The binder, an antibody Fv, covers a patch of strands, loops and helix on a DUF4286 family protein from a Betaproteobacteria bacterium. Every structure and binding effect described here comes from computation, not measurement.

Target sequence: MKEPKFFLVVRFWIAPGGAQQVMKWLEGGHIQEVMRQPGFISVRRLKLPEEDATGGWSAHCMLYGIESRAHYEQYLANQQLHAKFSKEREPFATKLRIERFAGEVDFSL

Starting design: VH: QVQLQQSDAELVKPGASVKISCKASGYTFNNDYIHWVKQKPEQGLEWIGYINMEDGLTKYNEKFKGKATLTADKSSSTAYMQLNSLTSEDSAVYFCKMIFYDYWGQGTTLTVSS VL: DIVMTQSQKFMSTSLGNRVSVTCKASQNIDVSLAWFQQKPGQSPKTLIYSASARHSGVPDRFTGSGSGTDFTLTINNVQSEDLAEYFCQQWEDSSLTFGGGTKLEIK

Structure prediction before any mutation:
């Protein structure tokens, strides 16, 4: 299996009462659509400690392994895809907060 | 700690426009939603709409479409609300707020006087 | 639109008493409800979010309960600084709507 050379990290927080709606959207198509983008080869979701947000918002993280920086830049440039995702999130916009960052792998064992 | 600092009180004439600002301090907006709320004296609170600070996507209470225009400058972490064609019914205190951190701005008093 | 109703506009109490402020939603909002305190000339202050979670720095004597359509803010051992107006607010559908408010007085 290919090893990713680049990672997209998506930190997100879900308001109390919002988890079912957000996770249904993530697991029921959104993650799969991201994984169909060129160069996306792995995904992991982490549940994080709760101290990262104002009381009661659960903290999570998606780790997307990507073949290369070029594939990540291609993903970023797909404005139509990101507009689609923003529209899909609208029904739970007040229940979900997202931060994104990314980086190239510079050490592996 | 996040603080939302709003622009100063405004006294304007009917028919004018005004632009109220809401700036985050100690925080750079990311995929955050800034909501705007109207409160008239001795009355309840009304939601005007929101703007997403990352992509500029807006949603408006139907009552305020055409009255309010929400914009954002993400480089300065500042949200704006423009109110047009002012009448005395627009005299109110206007708040910005975040849901995630659940903070309110200090409020901006708008007085529309002939 | 989701309508939030606070049926009591005014409530009177004595220091040290227990009072309950109620709020009813026109449809199921699960736990997407917050309670605010507002004193004259001030911004609203969040007391309770997600129906029952206290905001940072809010005294234990404030508690929130309920889910679905019926919600209650309970103030135990009322203090003089608790004399204010109390609002509920929903955020289930990514818009915000507010209850009409309940003014708490001491006699």
């Amino acid at each position: 299996m290919k090893e990713p050379k680049f990672f997209l990290v998506v930190r997100f927080w879900i308001a109390p009462g919002g988890a079912q709606q957000v996770m249904k959207w993530l697991e029921g198509g959104h993650i799969q659509e991201v994984m169909r983008q060129p160069g996306f080869i792995s995904v992991r979701r982490l549940k994080l400690p709760e101290e990262d947000a104002t009381g009661g918002w659960s903290a999570h993280c998606m780790l997307y392994g990507i073949e290369s920086r070029a594939h990540y830049e291609q993903y970023l440039a797909n404005q139509q895809l990101h507009a689609k995702f923003s529209k899909e999130r609208e029904p739970f916009a007040t229940k979900l907060r997202i931060e994104r960052f990314a980086g190239e792998v510079d050490f592996s064992l | 700690q996040v603080q939302l600092q709003q622009s100063d009180a405004e006294l304007v004439k009917p028919g004018a426009s005004v632009k109220i600002s809401c700036k985050a301090s100690g925080y750079t907006f990311n995929n955050d939603y800034i909501h705007w709320v109207k409160q008239k004296p001795e009355q309840g609170l009304e939601w005007i709409g929101y703007i997403n600070m990352e992509d500029g996507l807006t949603k408006y209470n139907e009552k305020f479409k055409g009255k309010a225009t929400l914009t954002a400058d993400k480089s300065s972490s500042t949200a704006y609300m423009q109110l047009n064609s002012l009448t005395s019914e627009d005299s109110a205190v206007y708040f910005c707020k975040m849901i995630f951190y659940d903070y309110w701005g200090q409020g901006t008093t708008l007085t529309v006087s002939s | 639109d989701i309508v939030m109703t606070q049926s009591q506009k005014f409530m009177s109490t004595s220091l040290g008493n227990r009072v309950s402020v109620t709020c009813k939603a026109s449809q199921n909002i699960d736990v997407s409800l917050a309670w605010f305190q507002q004193k004259p000339g001030q911004s609203p202050k969040t007391l309770i979010y997600s129906a029952s979670a206290r905001h940072s720095g809010v005294p234990d004597r404030f508690t929130g309960s309920g889910s679905g359509t019926d919600f209650t803010l309970t103030i135990n051992n009322v203090q003089s600084e608790d004399l204010a107006e109390y609002f509920c607010q929903q955020w289930e559908d990514s818009s915000l709507t507010f209850g009409g408010g309940t003014k708490l007085e001491i006699k």

The patch runs from a helix (S86 to E90) through a loop (P91 to K95) into a strand (L96 to R100). It also includes strand residue W13, the loop at P16, and T54 to W57. Binder residues are marked VH or VL, and unmarked residues are the target's. Numbering is sequential along each chain. Each variant is built on and compared with the baseline, the best design so far.

## Variant 1

Q: VL S94, in CDR-L3, hydrogen-bonds to the backbone of E90 and A93. What does VL S94K do?

A: It comes out behind in the prediction. The lysine lies against E90 and P91 without forming a salt bridge, and VL Y49 loses its bond to the G55 backbone. A long, charged side chain probably fits poorly so close to the target's main chain.

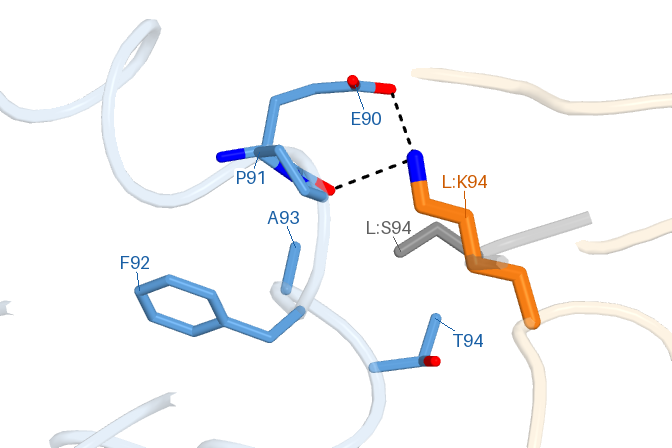
VL S94K beside E90, P91 and A93, with the old side chain gray, the new one orange and target residues blue. Dashes in these pictures mark polar contacts in a single prediction; a bond that most other predictions lack is treated as absent in the text.

## Variant 2

Q: In CDR-H1, VH Y27 hydrogen-bonds to R97 and VH N30 touches E99. In CDR-H3, VH F100 rests on W13, W57 and R97, while VH Y101 grazes T54 and R97. What about VH Y27W + N30D + F100S + Y101L?

A: Predicted binding is about unchanged, and the baseline stays. VH S100 keeps only R97, and VH D32 loses its salt bridge to that arginine. However, VH W27 and VH F29 reach W13, and VH D30 bonds to the I98 backbone and pairs with R100. Gains and losses may cancel.

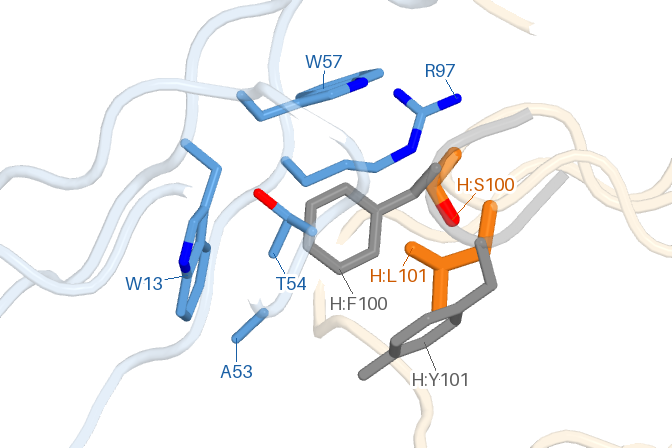
VH F100S + Y101L with W13, T54, W57 and R97.

## Variant 3

Q: VH Y27 bonds to R97, VH N31 sits against I98, VH K59 brushes E90, and VL E92 forms a salt bridge with K95. How does VH Y27K + N31Q + K59P + VL E92S fare?

A: It is a poorer predicted binder. VH K27 and VL S92 make no lasting contact, and VH Q31 and VH P59 only skim the surface. Losing partners for the basic R97 and K95 is a plausible cause, though no edit is tested alone.

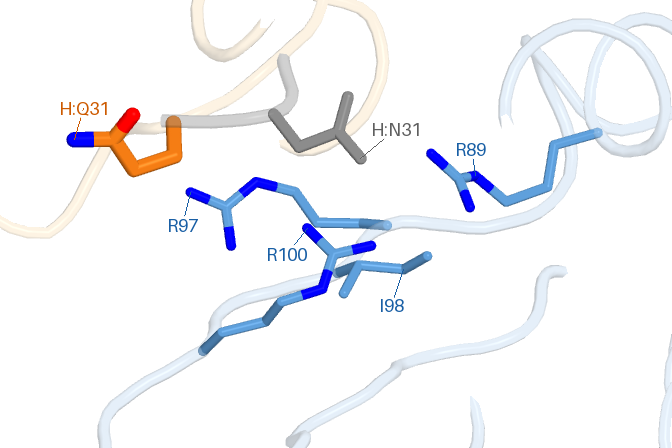
VH N31Q near R97, I98 and R100.

## Variant 4

Q: VH N31 touches I98, VH D32 pairs with R97, VH Y50 grazes E90 and A93, and VH F100 covers W13, W57 and R97. What follows from VH N31T + D32E + Y50T + F100D?

A: The variant underperforms badly in silico. The complex cannot be modelled with confidence, so new contacts are unknown. An acid beside the tryptophans may be costly, but any of the edits could contribute.

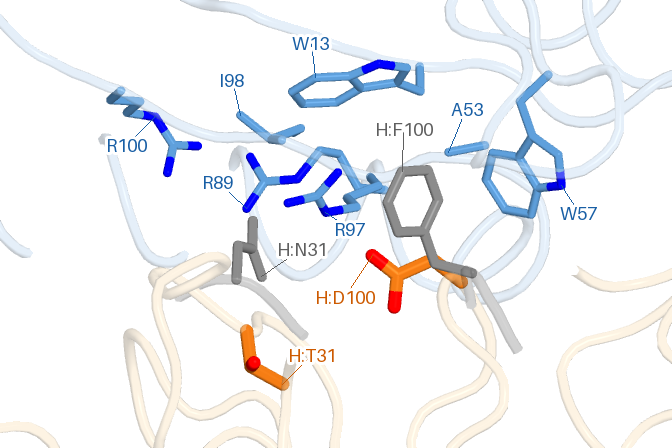
VH F100D + N31T with W13, W57, R97 and I98.

## Variant 5

Q: VL S94 still bonds to the backbone of E90 and A93. What happens with VL S94T?

A: This edit is predicted to strengthen binding and joins the baseline. The threonine trades those bonds for packing against P91 and A93, and VH Y50 gains a hydrogen bond to E90. Its extra methyl probably fills space along this nonpolar loop without lysine's length or charge.

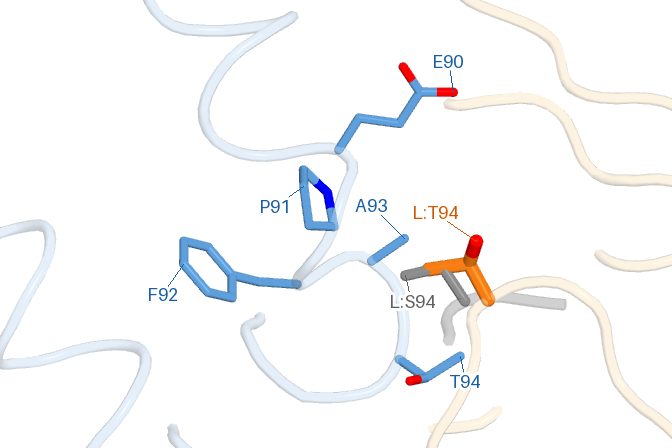
VL S94T beside E90, P91 and A93.

## Variant 6

Q: VH D55, in CDR-H2, hydrogen-bonds to S86. Framework residue VL Y49 now only brushes G55 and W57, and VL A53 has no steady partner. VL W91 lies on A15, T94 and K95, its backbone bonded to T94. What does VH D55S + VL Y49E + A53S + W91F change?

A: It comes out ahead in the prediction, and all four edits carry forward. VH S55 gives up the S86 bond, VL E49 settles on G55, VL S53 skims G55 and G56, and VL F91 keeps its hold on T94. Nearby, VH Y33 bonds to E90, VH L57 meets S86, and VL S50 bonds to the G55 backbone. The Fv may seat more closely, though the credit cannot be divided.

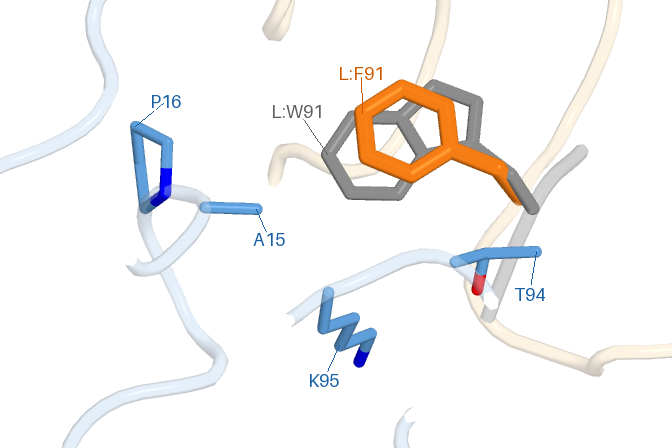
VL W91F with A15, P16, T94 and K95.

## Variant 7

Q: VH I99 leans on W57, and VH F100 spans W13, T54, W57 and R97. What is the effect of VH I99L + F100E?

A: The pair is expected to hurt greatly. VH L99 shifts to T94, and VH E100 touches only R97, without a salt bridge. VH Y27 and VH D32 release R97, and VH Y33 releases E90, which finds other partners. Glutamate is probably a poor match for this largely aromatic surface, though the leucine may share the blame.

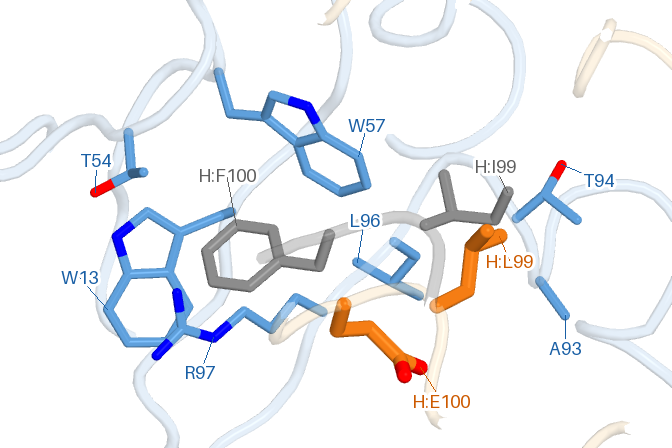
VH F100E + I99L with W13, W57, T94 and R97.

## Variant 8

Q: VH Y33 bonds to E90 and rests on A93, VH F100 covers the tryptophans, T54 and R97, and VL D93 and VL L96 graze T94. How does VH Y33P + F100P + VL D93T + L96V compare?

A: It falls behind in the prediction. The binder shifts position, VH P33 loses contact, and VH P100 leaves W13 while touching W57, T94 and R97. VH Y27 and VH D32 let go of R97, and the new VL residues still only graze T94. Prolines may distort both VH loops as well as removing their aromatic rings.

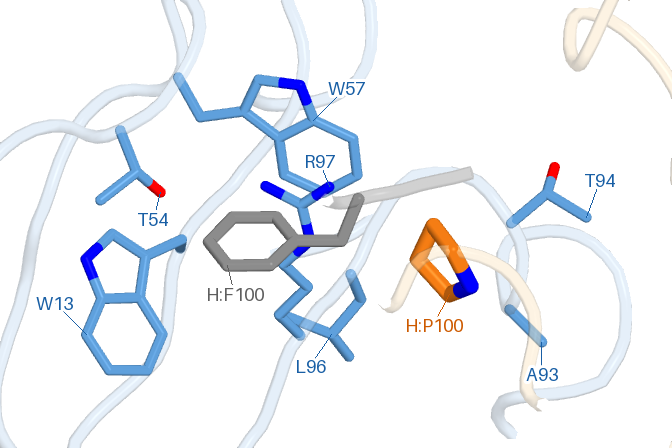
VH F100P with W13, W57, T94 and R97.

## Variant 9

Q: VH I99 sits against W57. What does VH I99N do alone?

A: It is predicted to weaken binding sharply. The asparagine leaves W57 and bonds to the A93 backbone, while VH Y27, VH Y33 and VH Y50 lose contacts with R97, E90 and A93, respectively. New polar contacts at R89 and E90 do not compensate. Isoleucine's branched, nonpolar bulk probably supports the surrounding interface.

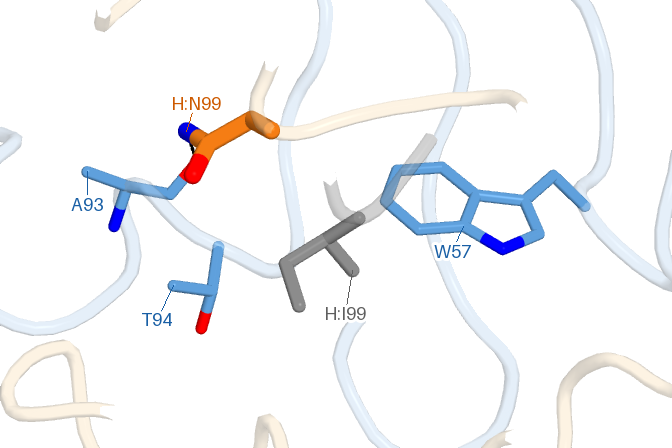
VH I99N with W57, A93 and T94.

## Variant 10

Q: VH D32 forms a salt bridge with R97. What happens when VH D32K reverses its charge?

A: The result is a far poorer predicted binder. The lysine finds no partner and VH Y27 loses R97, although VH N30 and VH N31 gain bonds to the strand's backbone. Variant 2 loses the same bridge with no net cost, so placing a positive charge near R97 may matter more than the missing bridge.

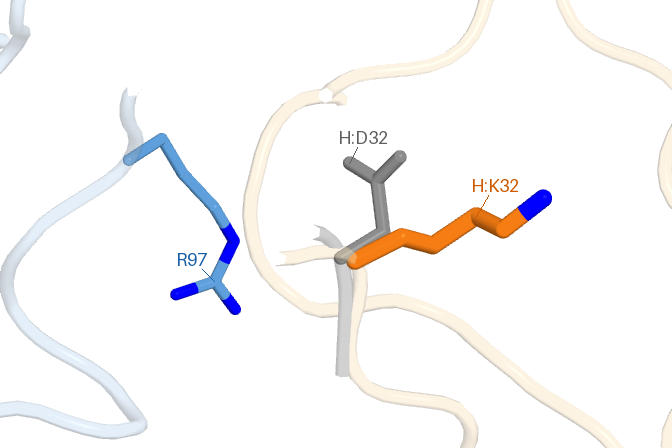
VH D32K near R97.

## Variant 11

Q: VH M53, in CDR-H2, makes no steady contact, and VH Y101 just brushes R97. What comes of VH M53L + Y101K?

A: This variant outperforms the baseline in silico and replaces it. Neither new side chain holds the target. VL F91 gains packing on K95, while VH Y27 loses its bond to R97. These contacts do not explain the gain, which may be indirect.

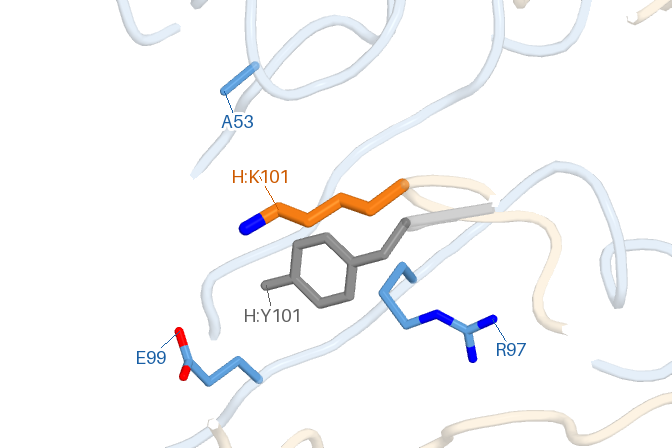
VH Y101K with A53, R97 and E99.

## Variant 12

Q: VH S55 lightly touches S86. What does VH S55D, a return to the starting residue, do?

A: It comes out far behind in the prediction. The hydrogen bond to S86 returns, but VH Y33 loses E90 and VL F91 loses K95. An acid may be unwelcome here, one helical turn from E90. This suggests that VH D55S contributes to the gain in variant 6.

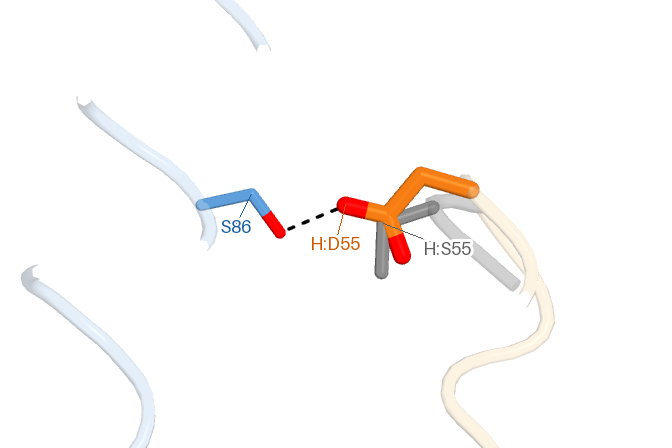
VH S55D beside S86.

## Variant 13

Q: VH L57, in CDR-H2, lies on S86 and E90, and VL S32, in CDR-L1, hydrogen-bonds to K95. How does VH L57W + VL S32K fare?

A: It underperforms by a wide margin in silico. The tryptophan extends to K87, and the lysine reaches the P16 backbone, G17 and K95. Meanwhile K95 loses its salt bridge with VL E92 and its packing with VL F91. A positive neighbor probably displaces K95, though the bulky tryptophan may also cost something.

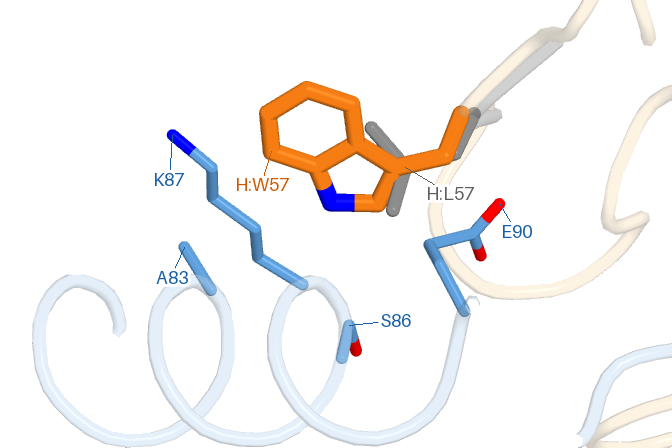
VH L57W with S86, K87 and E90.

## Variant 14

Q: VH Y33 holds E90 and A93, VH L57 lies on the helix, VH F100 covers the tryptophans, T54 and R97, and VL S32 bonds to K95. What about VH Y33V + L57Y + F100V + VL S32M?

A: The combination is expected to hurt severely, and no reliable binding arrangement emerges. Disturbing several parts of the interface together probably leaves too little to fix the Fv in place.

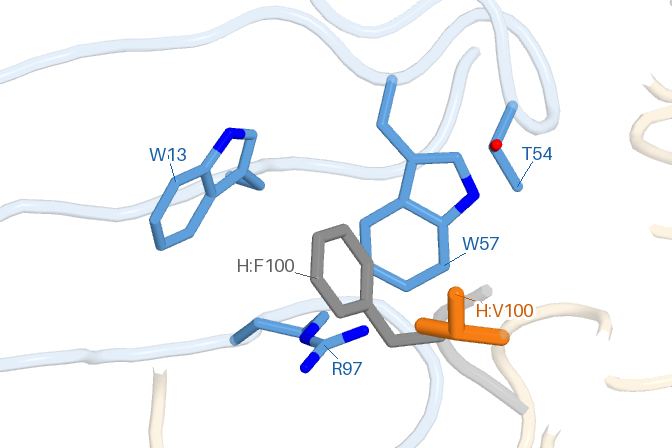
VH F100V with W13, T54, W57 and R97.

## Variant 15

Q: VH N30 now bonds backbone to backbone with I98 and touches E99 and R100. VH D32 pairs with R97, VH F100 sits on the tryptophans, and VL D93 grazes T94. What does VH N30T + D32Y + F100Y + VL D93T do?

A: It is predicted to weaken binding. VH T30 keeps only E99, VH Y32 replaces the salt bridge with packing, and VL T93 changes little. VH Y100 retains W13, W57 and R97 and bonds to the T54 backbone, so the cost may lie mainly in CDR-H1.

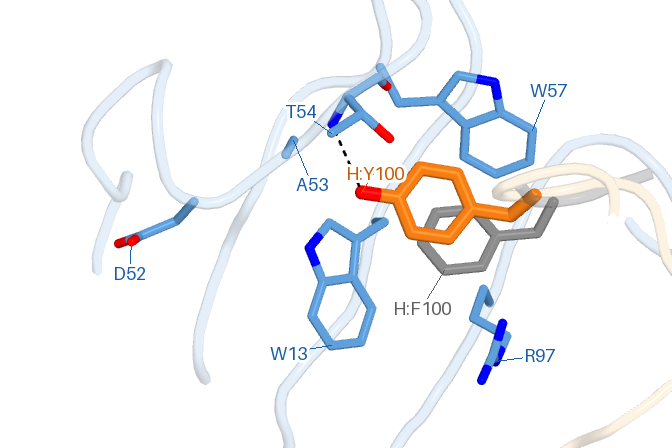
VH F100Y with W13, T54, W57 and R97.

## Variant 16

Q: VH T28 skims E99, and VH N30 lies along I98, E99 and R100. What is the effect of VH T28R + N30I?

A: This is a poorer predicted binder. The arginine forms no salt bridge with E99. The isoleucine keeps the I98 backbone bond and touches R100, but loses E99. A small polar residue may suit this charged stretch of strand better.

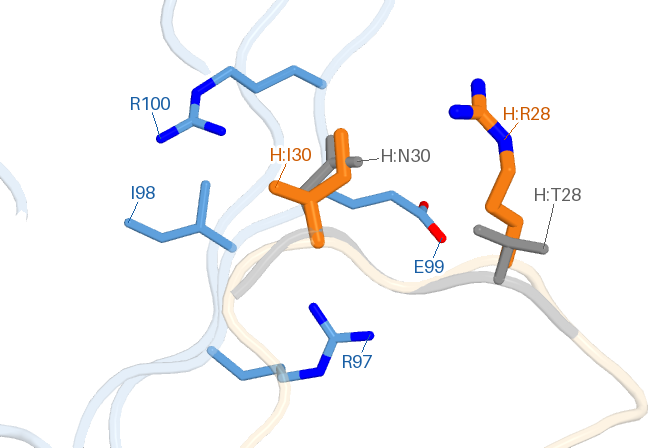
VH N30I + T28R with I98, E99 and R100.

## Variant 17

Q: VH N30 bonds to the I98 backbone, and VH F100 rests on W13, T54, W57 and R97. How does VH N30Q + F100K compare?

A: It lands far behind in the prediction. VH Q30 exchanges I98 and E99 for a bond to the R100 backbone. VH K100 still lies on the tryptophans and bonds to T54, but both it and VH K101 now sit close to R97. Repulsion between positive charges is a likely contributor.

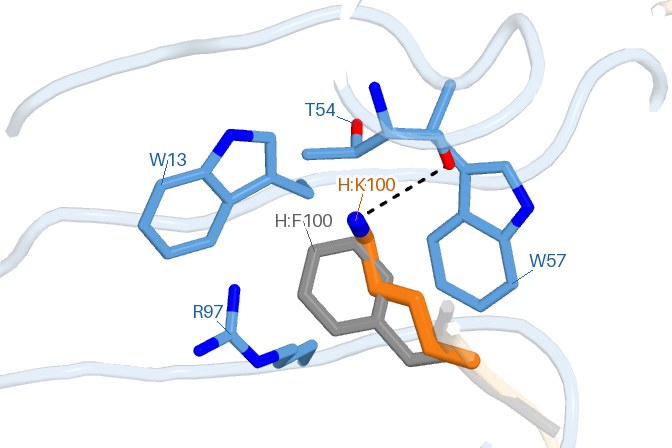
VH F100K with W13, T54, W57 and R97.

## Variant 18

Q: VH L57 rests against S86 and E90. What does VH L57H do?

A: It is expected to hurt. The histidine reaches K87 and bonds to E90, and neighbors gain bonds to S86 and R89, but VH Y50 loses its packing on E90. Leucine may leave E90 better placed for the tyrosines around it.

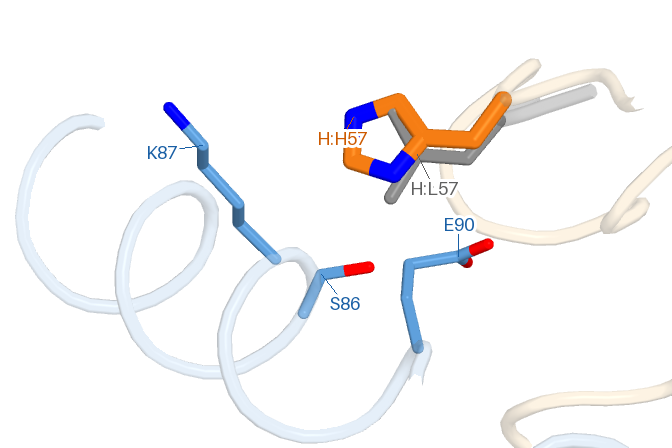
VH L57H with S86, K87 and E90.

## The final design

The best design overall is variant 11, which carries VH M53L + D55S + Y101K + VL Y49E + A53S + W91F + S94T. It is a far better predicted binder than the start, and its interface is modelled with confidence.

Final design: VH: QVQLQQSDAELVKPGASVKISCKASGYTFNNDYIHWVKQKPEQGLEWIGYINLESGLTKYNEKFKGKATLTADKSSSTAYMQLNSLTSEDSAVYFCKMIFKDYWGQGTTLTVSS VL: DIVMTQSQKFMSTSLGNRVSVTCKASQNIDVSLAWFQQKPGQSPKTLIESASSRHSGVPDRFTGSGSGTDFTLTINNVQSEDLAEYFCQQFEDTSLTFGGGTKLEIK

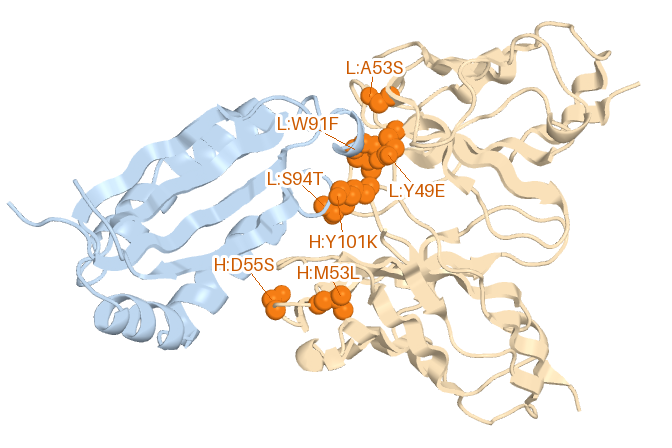
The whole final complex, with the target pale blue, the binder pale orange and side chains that differ from the start as orange spheres.

## What this target wants

Around W13, W57 and R97, the predictions favor nonpolar VH I99 and VH F100, with acidic VH D32 facing the arginine. Charged residues at VH 100 appear only in variants that fall far behind. That position is never edited alone, however, and serine is tolerated alongside other changes. Small, polar VH N30 follows the strand, and VH E54 pairs with R100.

Along the helix, they favor neutral VH S55, aliphatic VH L57, and the tyrosines VH Y33 and VH Y50 bonding to E90. The following loop suits compact VL T94 against A93, aromatic VL F91 on T94 and K95, and VL S32 and VL E92 as polar partners for K95.

The predictions argue against positive charge crowding R97 or K95, an acid at VH 55, asparagine at VH 99, lysine at VL 94 and rings at VH 57. They also argue against chasing an extra hydrogen bond when it unsettles neighboring contacts.